# Mutating a nanobody against a Terrimonas ferruginea iron chaperone

The target is an iron chaperone from Terrimonas ferruginea.

Target sequence: MAFTSIDAYIASCAAEHKEGLEQMRQIIRKAAPGAEEVISYAMPTFRLNDRNLIHFAANKNHIGLYPGPGVIEEFAAETTAYNGSKGSIHFPYDKALPKTLITRMVKAGIRRNEERAAKRAKK

Starting nanobody, numbered sequentially rather than by an antibody scheme: EVQLVESGGGLVQAGGSLRLSCAASGFTYSFYTMYWYRQAPGKEREWVAAIRMDDYITYADSVKGRFTISRDNSKNTVYLQMNSLKPEDTAVYYCNVEVGDDDDDKEEYWGQGTQVTVSS

Predicted complex (target, then binder):
């Protein structure tokens, strides 16, 4: 198994990247206190209501955040200053994480996750 | 209906090289990671290498510097180039994919495996 926990994942990363990765983890943890920490797709992942909520991962020059396509769309105007790929927003290691922006994206993800869970329960 | 078919295994002398291929079909998911695993006789299956949907690559410590994972999108194929092979690399090598869309539960698919035998 490549990694079995976010702790193991961060421990395997380059020493100079660990602080930023742990900060990302703590921002998400604080914004989503009910979410479970797991590894999916070889990435640190938070789960809520038996589904993935958000992922983050180390890349060579940045931390990637994967908040879901609906959240990406909702925050498109507010994230224009950041590079990204389809589904992700890139946070350079050498710059402070935008704690308030990330928190808002996590909370938007929670609202969408809870709406989907409510629809599944009505089945 | 994801299907994974491995090929390229065989018998090789220690110090030699092999290239494994994993041809994928039925692959329409937005979240995925492709893995190589191996299983030696009498041992548990172990992870070897991974390539994420964004092309970020990771390796198990035992193969770093000797094995290289790569992908050819034009052929929907993932490769494992194995150099400096050792007898302890003898195993059945499996291609595996973890897939999902957005907040759906993930699914996992395995190929049939291909035998690699490294003689001393």
């Amino acid at each position: 198994m490549a990694f079995t926990s976010i702790d193991a994942y961060i421990a395997s990363c380059a020493a100079e990247h660990k602080e930023g990765l742990e900060q990302m983890r703590q921002i998400i943890r604080k914004a989503a206190p009910g979410a479970e920490e797991v590894i999916s797709y070889a990435m640190p992942t938070f789960r809520l209501n038996d589904r993935n909520l958000i992922h983050f991962a180390a890349n060579k020059n940045h931390i990637g955040l994967y908040p879901g396509p609906g959240v990406i769309e909702e925050f498109a105007a507010e994230t224009t200053a950041y590079n990204g790929s389809k589904g992700s927003i890139h946070f350079p290691y050498d710059k402070a994480l935008p704690k308030t922006l990330i928190t808002r994206m996590v909370k938007a993800g929670i609202r969408r996750n809870e709406e989907r869970a409510a629809k599944r329960a009505k089945k | 209906e994801v299907q994974l078919v491995e090929s390229g295994g065989g018998l090789v002398q220690a110090g030699g090289s092999l290239r494994l291929s994993c041809a994928a079909s039925g692959f329409t998911y937005s979240f995925y990671t492709m893995y190589w695993y191996r299983q030696a006789p009498g041992k548990e299956r172990e992870w070897v290498a991974a390539i994420r949907m964004d092309d970020y690559i990771t390796y198990a410590d035992s193969v770093k510097g000797r094995f290289t994972i790569s992908r050819d999108n034009s052929k929907n194929t993932v490769y494992l180039q194995m150099n400096s092979l050792k007898p302890e690399d003898t195993a059945v090598y499996y291609c595996n994919v973890e897939v999902g869309d957005d907040d759906d539960d993930k699914e996992e698919y395995w190929g049939q495996g291909t035998q690699v035998t490294v003689s001393s």

All structures and binding outcomes here are computed predictions, and none is measured in an assay.

## Design 1: E98V

Binder E98, in CDR3, lies against target Y41 and hydrogen-bonds to its backbone. Under E98V, predicted binding is far worse. The nanobody has no reliable placement, probably because valine is shorter and its side chain cannot accept that hydrogen bond. The starting design remains the running best.

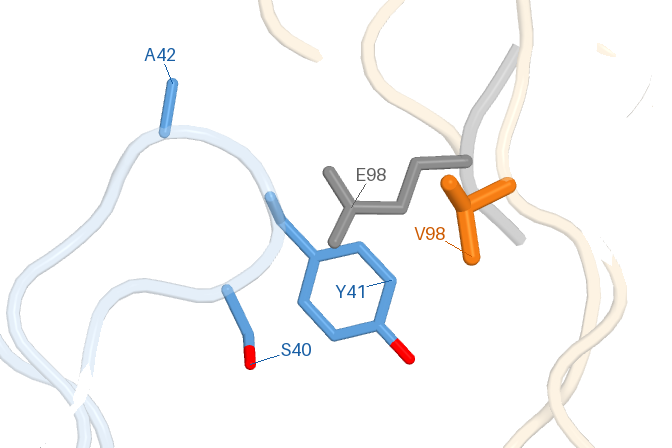
E98V overlaid on the earlier pose near target S40, Y41 and A42, with the old side chain gray, the new one orange and target residues blue. In every panel, a dashed line is a polar contact in that particular model; a bond that most other predictions lack is treated as absent in the text.

## Design 2: M53L+T58Y

In CDR2, M53 touches target Y66, while T58 has no consistent partner. With M53L+T58Y, the modelled complex seems more tightly bound, and this becomes the running best. L53 loses its contact, but Y58 nestles against target F3, Y9 and A42, hydrogen-bonding to Y9 and the A42 backbone. The tyrosine plausibly fills an unused site, though neither mutation is tested alone.

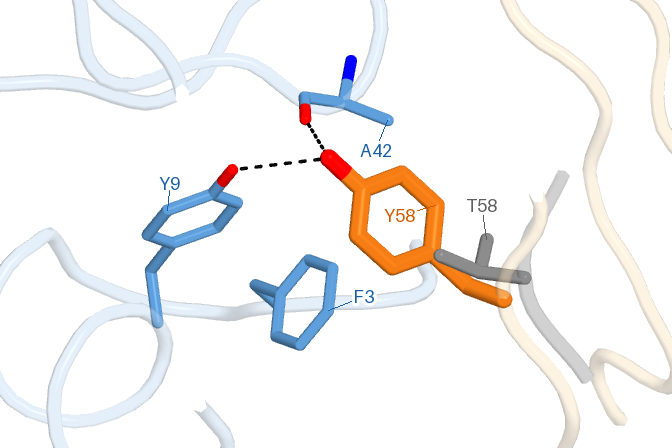
T58Y beside target F3, Y9 and A42.

## Design 3: Y56K+Y58D

CDR2 Y56 rests on target A58 and N59, and binder Y58 occupies the F3, Y9 and A42 patch. Predicted affinity for Y56K+Y58D is severely compromised. No dependable pose emerges. Exchanging two rings for charged groups likely costs their packing, and the pair is dropped.

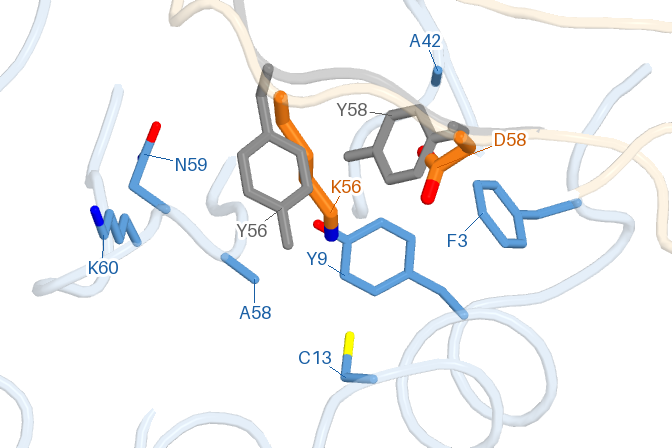
Y56K+Y58D overlaid on the earlier pose, near target F3, Y9, A42, A58 and N59.

## Design 4: Y58F

Binder Y58 combines ring contacts with hydrogen bonds to target Y9 and A42. Under Y58F, which removes only the hydroxyl, computed binding is much worse. The pose becomes uncertain, so tyrosine stays. The original threonine managed without those bonds, which suggests that a bulky ring here needs its hydroxyl to satisfy the polar groups it covers.

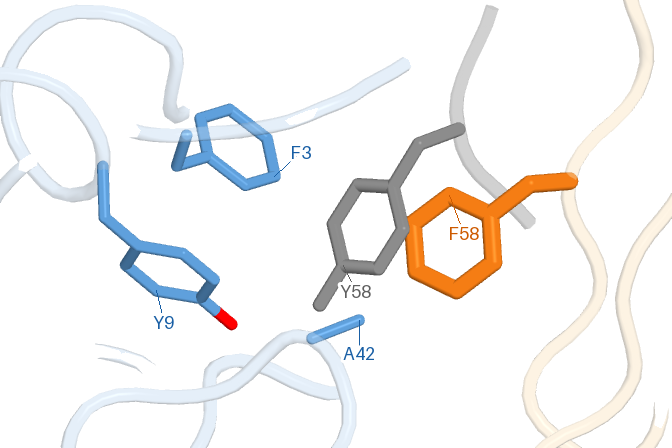
Y58F with target F3, Y9 and A42.

## Design 5: D103Y

CDR3 D103 forms a salt bridge with target R116, and its backbone hydrogen-bonds to target R51. With D103Y, the predicted complex seems more tightly bound, giving a new running best. Y103 lies against target G68, P69 and R116 and hydrogen-bonds to the G70 backbone. The broader contact may outweigh the lost charge pair.

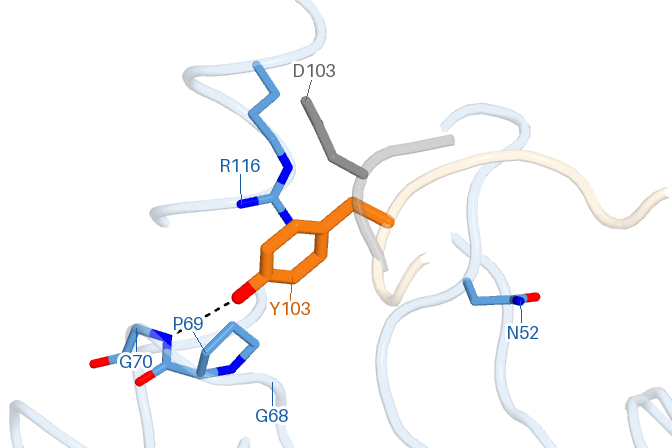
D103Y among target G68, P69, G70 and R116.

## Design 6: G100L

CDR3 G100 only grazes target Y41. Under G100L, modelled binding is far worse. No clear pose remains, and glycine is retained. The loop may need glycine's backbone freedom or lack room for leucine, but the contacts do not settle this.

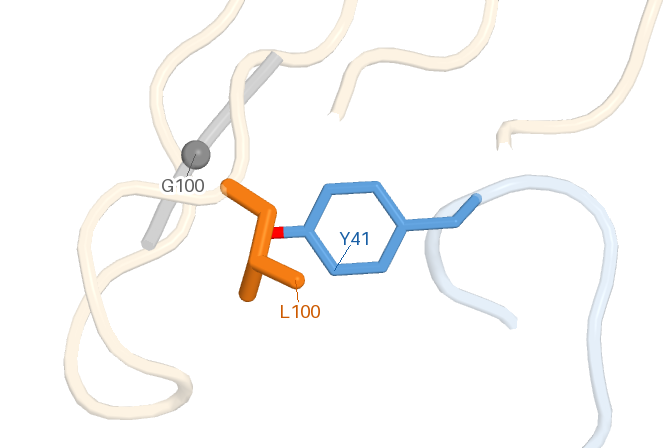
G100L next to target Y41.

## Design 7: Y56V+D105E

Binder Y56 covers target A58 and N59, while CDR3 D105 pairs with target R47 and R51. Expected affinity for Y56V+D105E is essentially unaltered, and the running best stands. V56 just brushes the same partners, E105 keeps only the R51 bridge, and binder D54 gains a hydrogen bond to target N59. The ring at 56 appears dispensable here, perhaps helped by that new bond.

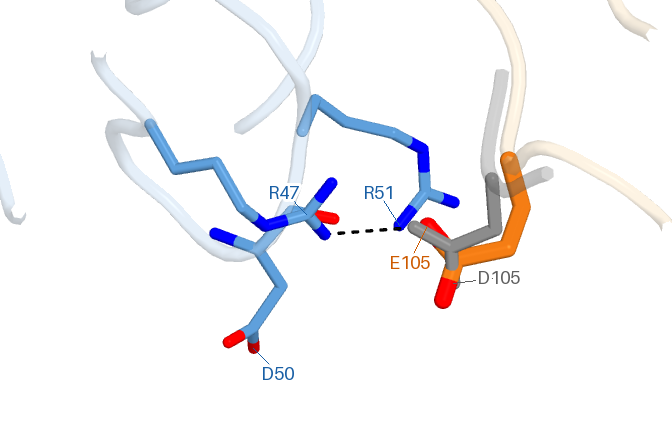
D105E with target R47, D50 and R51.

## Design 8: D102E

CDR3 D102 sits against target P69. With D102E, the computed complex seems more tightly bound, and the mutation is carried forward. Glutamate offers the same charge with longer reach, yet it only skims target N52, H55, G68, P69 and G87, while binder D105 loses its bridge to target R51. These contacts do not explain the gain.

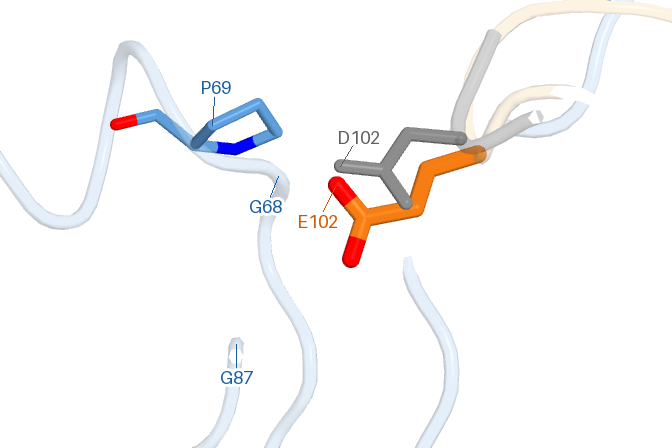
D102E near target G68, P69 and G87.

## Design 9: Y35L

CDR1 Y35 contacts target A42 and hydrogen-bonds to its backbone. Under Y35L, predicted binding is about the same, so the running best keeps tyrosine. L35 gives up both interactions and lightly touches target A2. That hydrogen bond seems to matter little, at least when a sizeable hydrophobic residue remains.

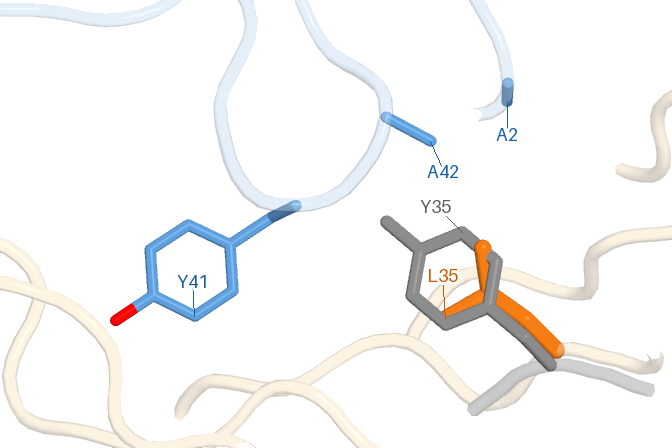
Y35L beside target A2, Y41 and A42.

## Design 10: T33S+Y35S

CDR1 T33 leans on target Y41 and bonds to its backbone, as Y35 does with target A42. Modelled affinity for T33S+Y35S is compromised, and the pair is set aside. S33 still touches Y41 but loses the hydrogen bond, S35 has no lasting contact, and binder E98 loses its packing against Y41. Two smaller side chains probably support this target loop less well, though their effects cannot be separated.

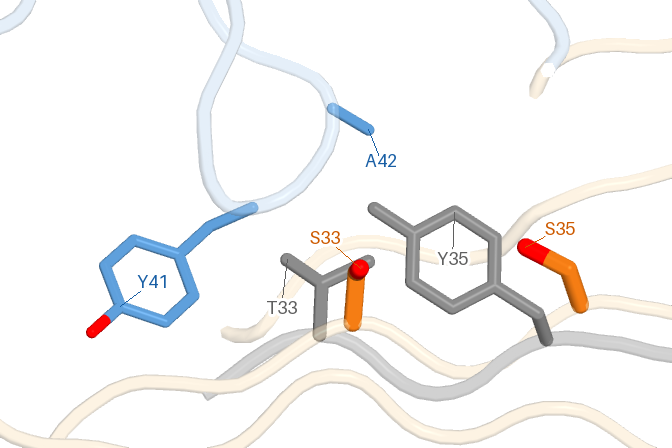
T33S+Y35S with target Y41 and A42.

## Design 11: Y103W

Binder Y103 meets target G68, P69 and R116 and bonds to the G70 backbone. With Y103W, the predicted complex seems about as tightly bound, leaving the running best unchanged. Tryptophan keeps G68 and P69 but trades the other contacts for target H55 and P67. Its larger ring may offset the missing hydrogen bond.

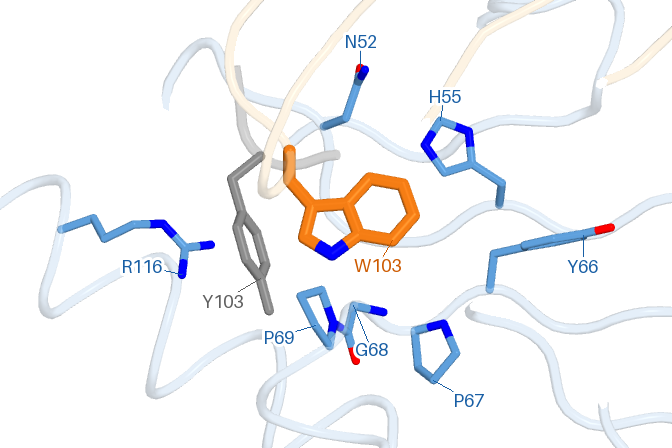
Y103W among target H55, P67, G68, P69 and R116.

## Design 12: F31W+Y103D+K106S

CDR1 F31 touches target Y41, M43, H55 and Y66. In CDR3, Y103 lies along target G68 to G70 and R116, and K106 meets target Y41. Under F31W+Y103D+K106S, computed binding is better, and all three enter the running best.

W31 contacts target Y41 and Y66, and S106 retains Y41. The restored D103 forms salt bridges with target R51 and R120, and binder E98 gains a hydrogen bond to target S40. Since tyrosine outperforms aspartate in design 5, either the preference at 103 depends on context or the other mutations cover its cost.

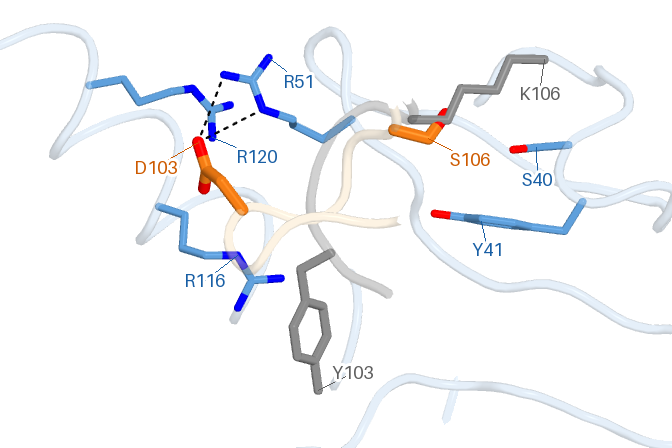
Y103D+K106S near target S40, Y41, R51, R116 and R120, with the old binder overlaid on the new pose.

## Design 13: Y32T+D105N

CDR1 Y32 has only glancing contact with target Y41, and binder D105 again bridges target R47 and R51. Predicted affinity for Y32T+D105N is roughly unaltered, and neither is adopted. T32 has no regular partner, while N105 hydrogen-bonds to R47 and rests on R51. A neutral polar group apparently suffices at 105 in this pairing.

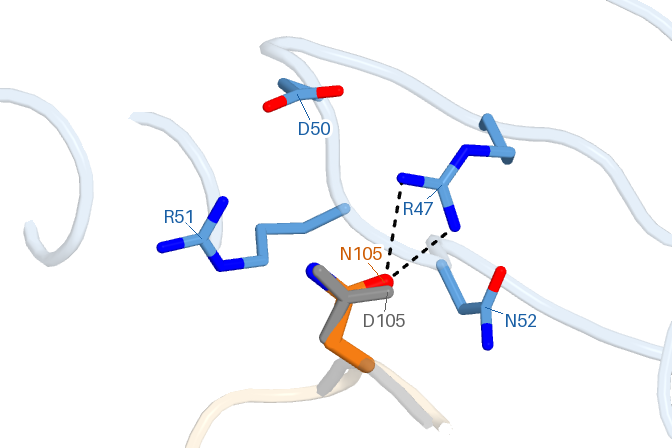
D105N with target R47, D50, R51 and N52.

## Design 14: Y56R+D104F+D105T

Binder Y56 contacts target A58 and N59. CDR3 D104 pairs with target R116 and shares a backbone hydrogen bond with target N52, while D105 bridges target R47 and R51. With Y56R+D104F+D105T, the modelled complex seems far more loosely bound, and the set is discarded.

R56 bonds to the target A58 backbone, F104 meets target N52, L53, P67 and G68, and T105 touches target R51. The new packing probably cannot repay the lost salt bridges and backbone bond, although arginine at 56 may also contribute.

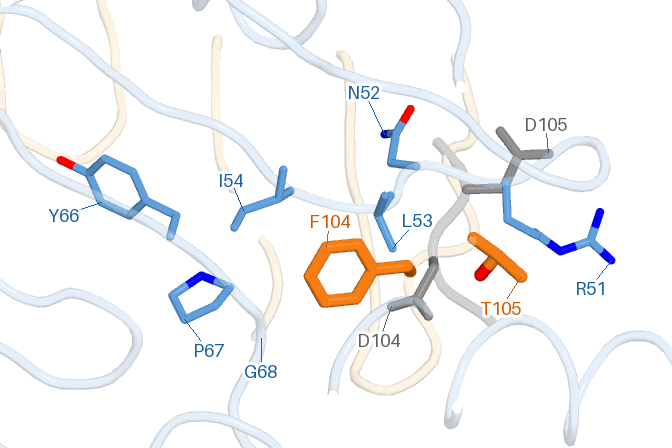
D104F+D105T near target R51, N52, L53, P67 and G68.

## Design 15: W31I+L53D+E98I

Binder W31 lies against target Y41 and Y66, binder L53 grazes target K86, and E98 hydrogen-bonds to target S40 and the Y41 backbone. Under W31I+L53D+E98I, expected binding is much worse. No trustworthy pose appears, and the running best holds. The result echoes E98V, so losing glutamate may be enough to explain it, but the other mutations could add to the damage.

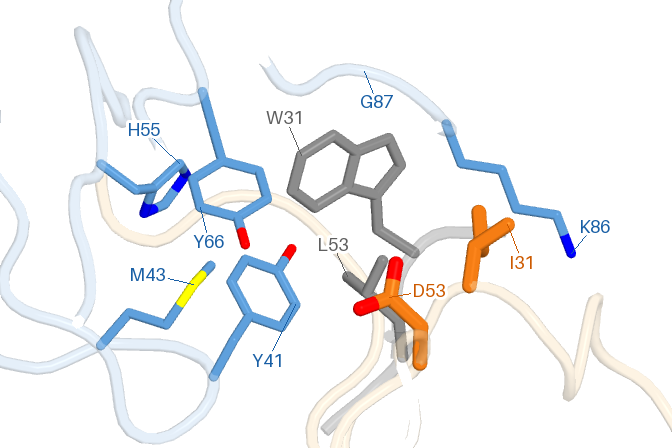
W31I+L53D overlaid on the earlier pose, near target Y41, Y66 and K86.

## Design 16: R52L

CDR2 R52 rests on target M43 and hydrogen-bonds to target N59, Y66 and the A58 backbone. Computed affinity for R52L is heavily compromised. The nanobody's placement becomes unreliable, likely because leucine has neither arginine's reach nor its hydrogen-bond donors. Arginine stays.

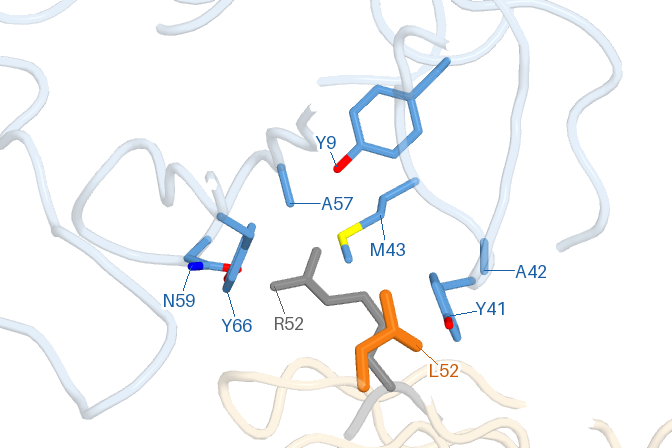
R52L among target M43, A57, N59 and Y66.

## The resulting nanobody

Design 12 is the overall best, with predicted binding far better than the start. It carries F31W+M53L+T58Y+D102E+K106S, with position 103 back at aspartate.

Final sequence: EVQLVESGGGLVQAGGSLRLSCAASGFTYSWYTMYWYRQAPGKEREWVAAIRLDDYIYYADSVKGRFTISRDNSKNTVYLQMNSLKPEDTAVYYCNVEVGDEDDDSEEYWGQGTQVTVSS

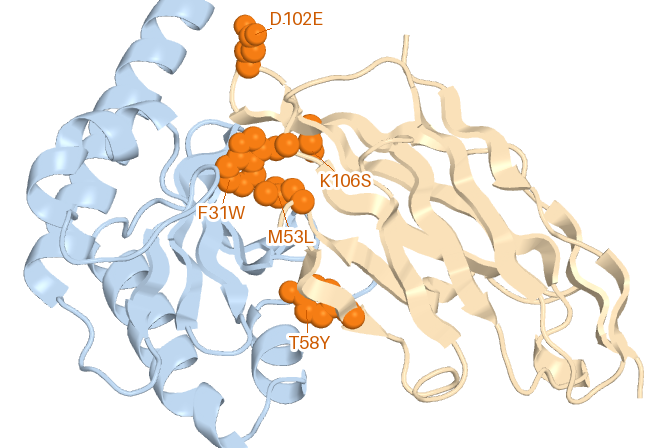
The whole final complex, with the target pale blue, the binder pale orange and side chains that differ from the start as orange spheres.

## What this target wants from a binder

The predictions favor side chains that both pack and hydrogen-bond around the target's S40 to M43 stretch. The clearest are binder E98 against target S40 and Y41, binder R52 reaching target M43, N59 and Y66, and binder Y58, hydroxyl included, against target F3, Y9 and A42. Glycine is strongly preferred to leucine at binder position 100. An aromatic at 31 and threonine at 33 also seem to suit target Y41, though that evidence comes from combined mutations.

Facing target R47, R51, R116 and R120, the best model has an acidic CDR3 at 103 to 105, and glutamate is favored over aspartate at 102. Not every charge appears necessary, since 103 accepts aromatics and 105 accepts asparagine in the backgrounds tried. Leucine at 35 and valine at 56 are also tolerated.

The predictions argue against aliphatic replacements at binder 52, 98 or 100, phenylalanine at 58, and shrinking 33 and 35 together. More tentatively, they disfavor a positive charge at 56, aspartate at 58, and removing both acids at 104 and 105, each seen only alongside other mutations.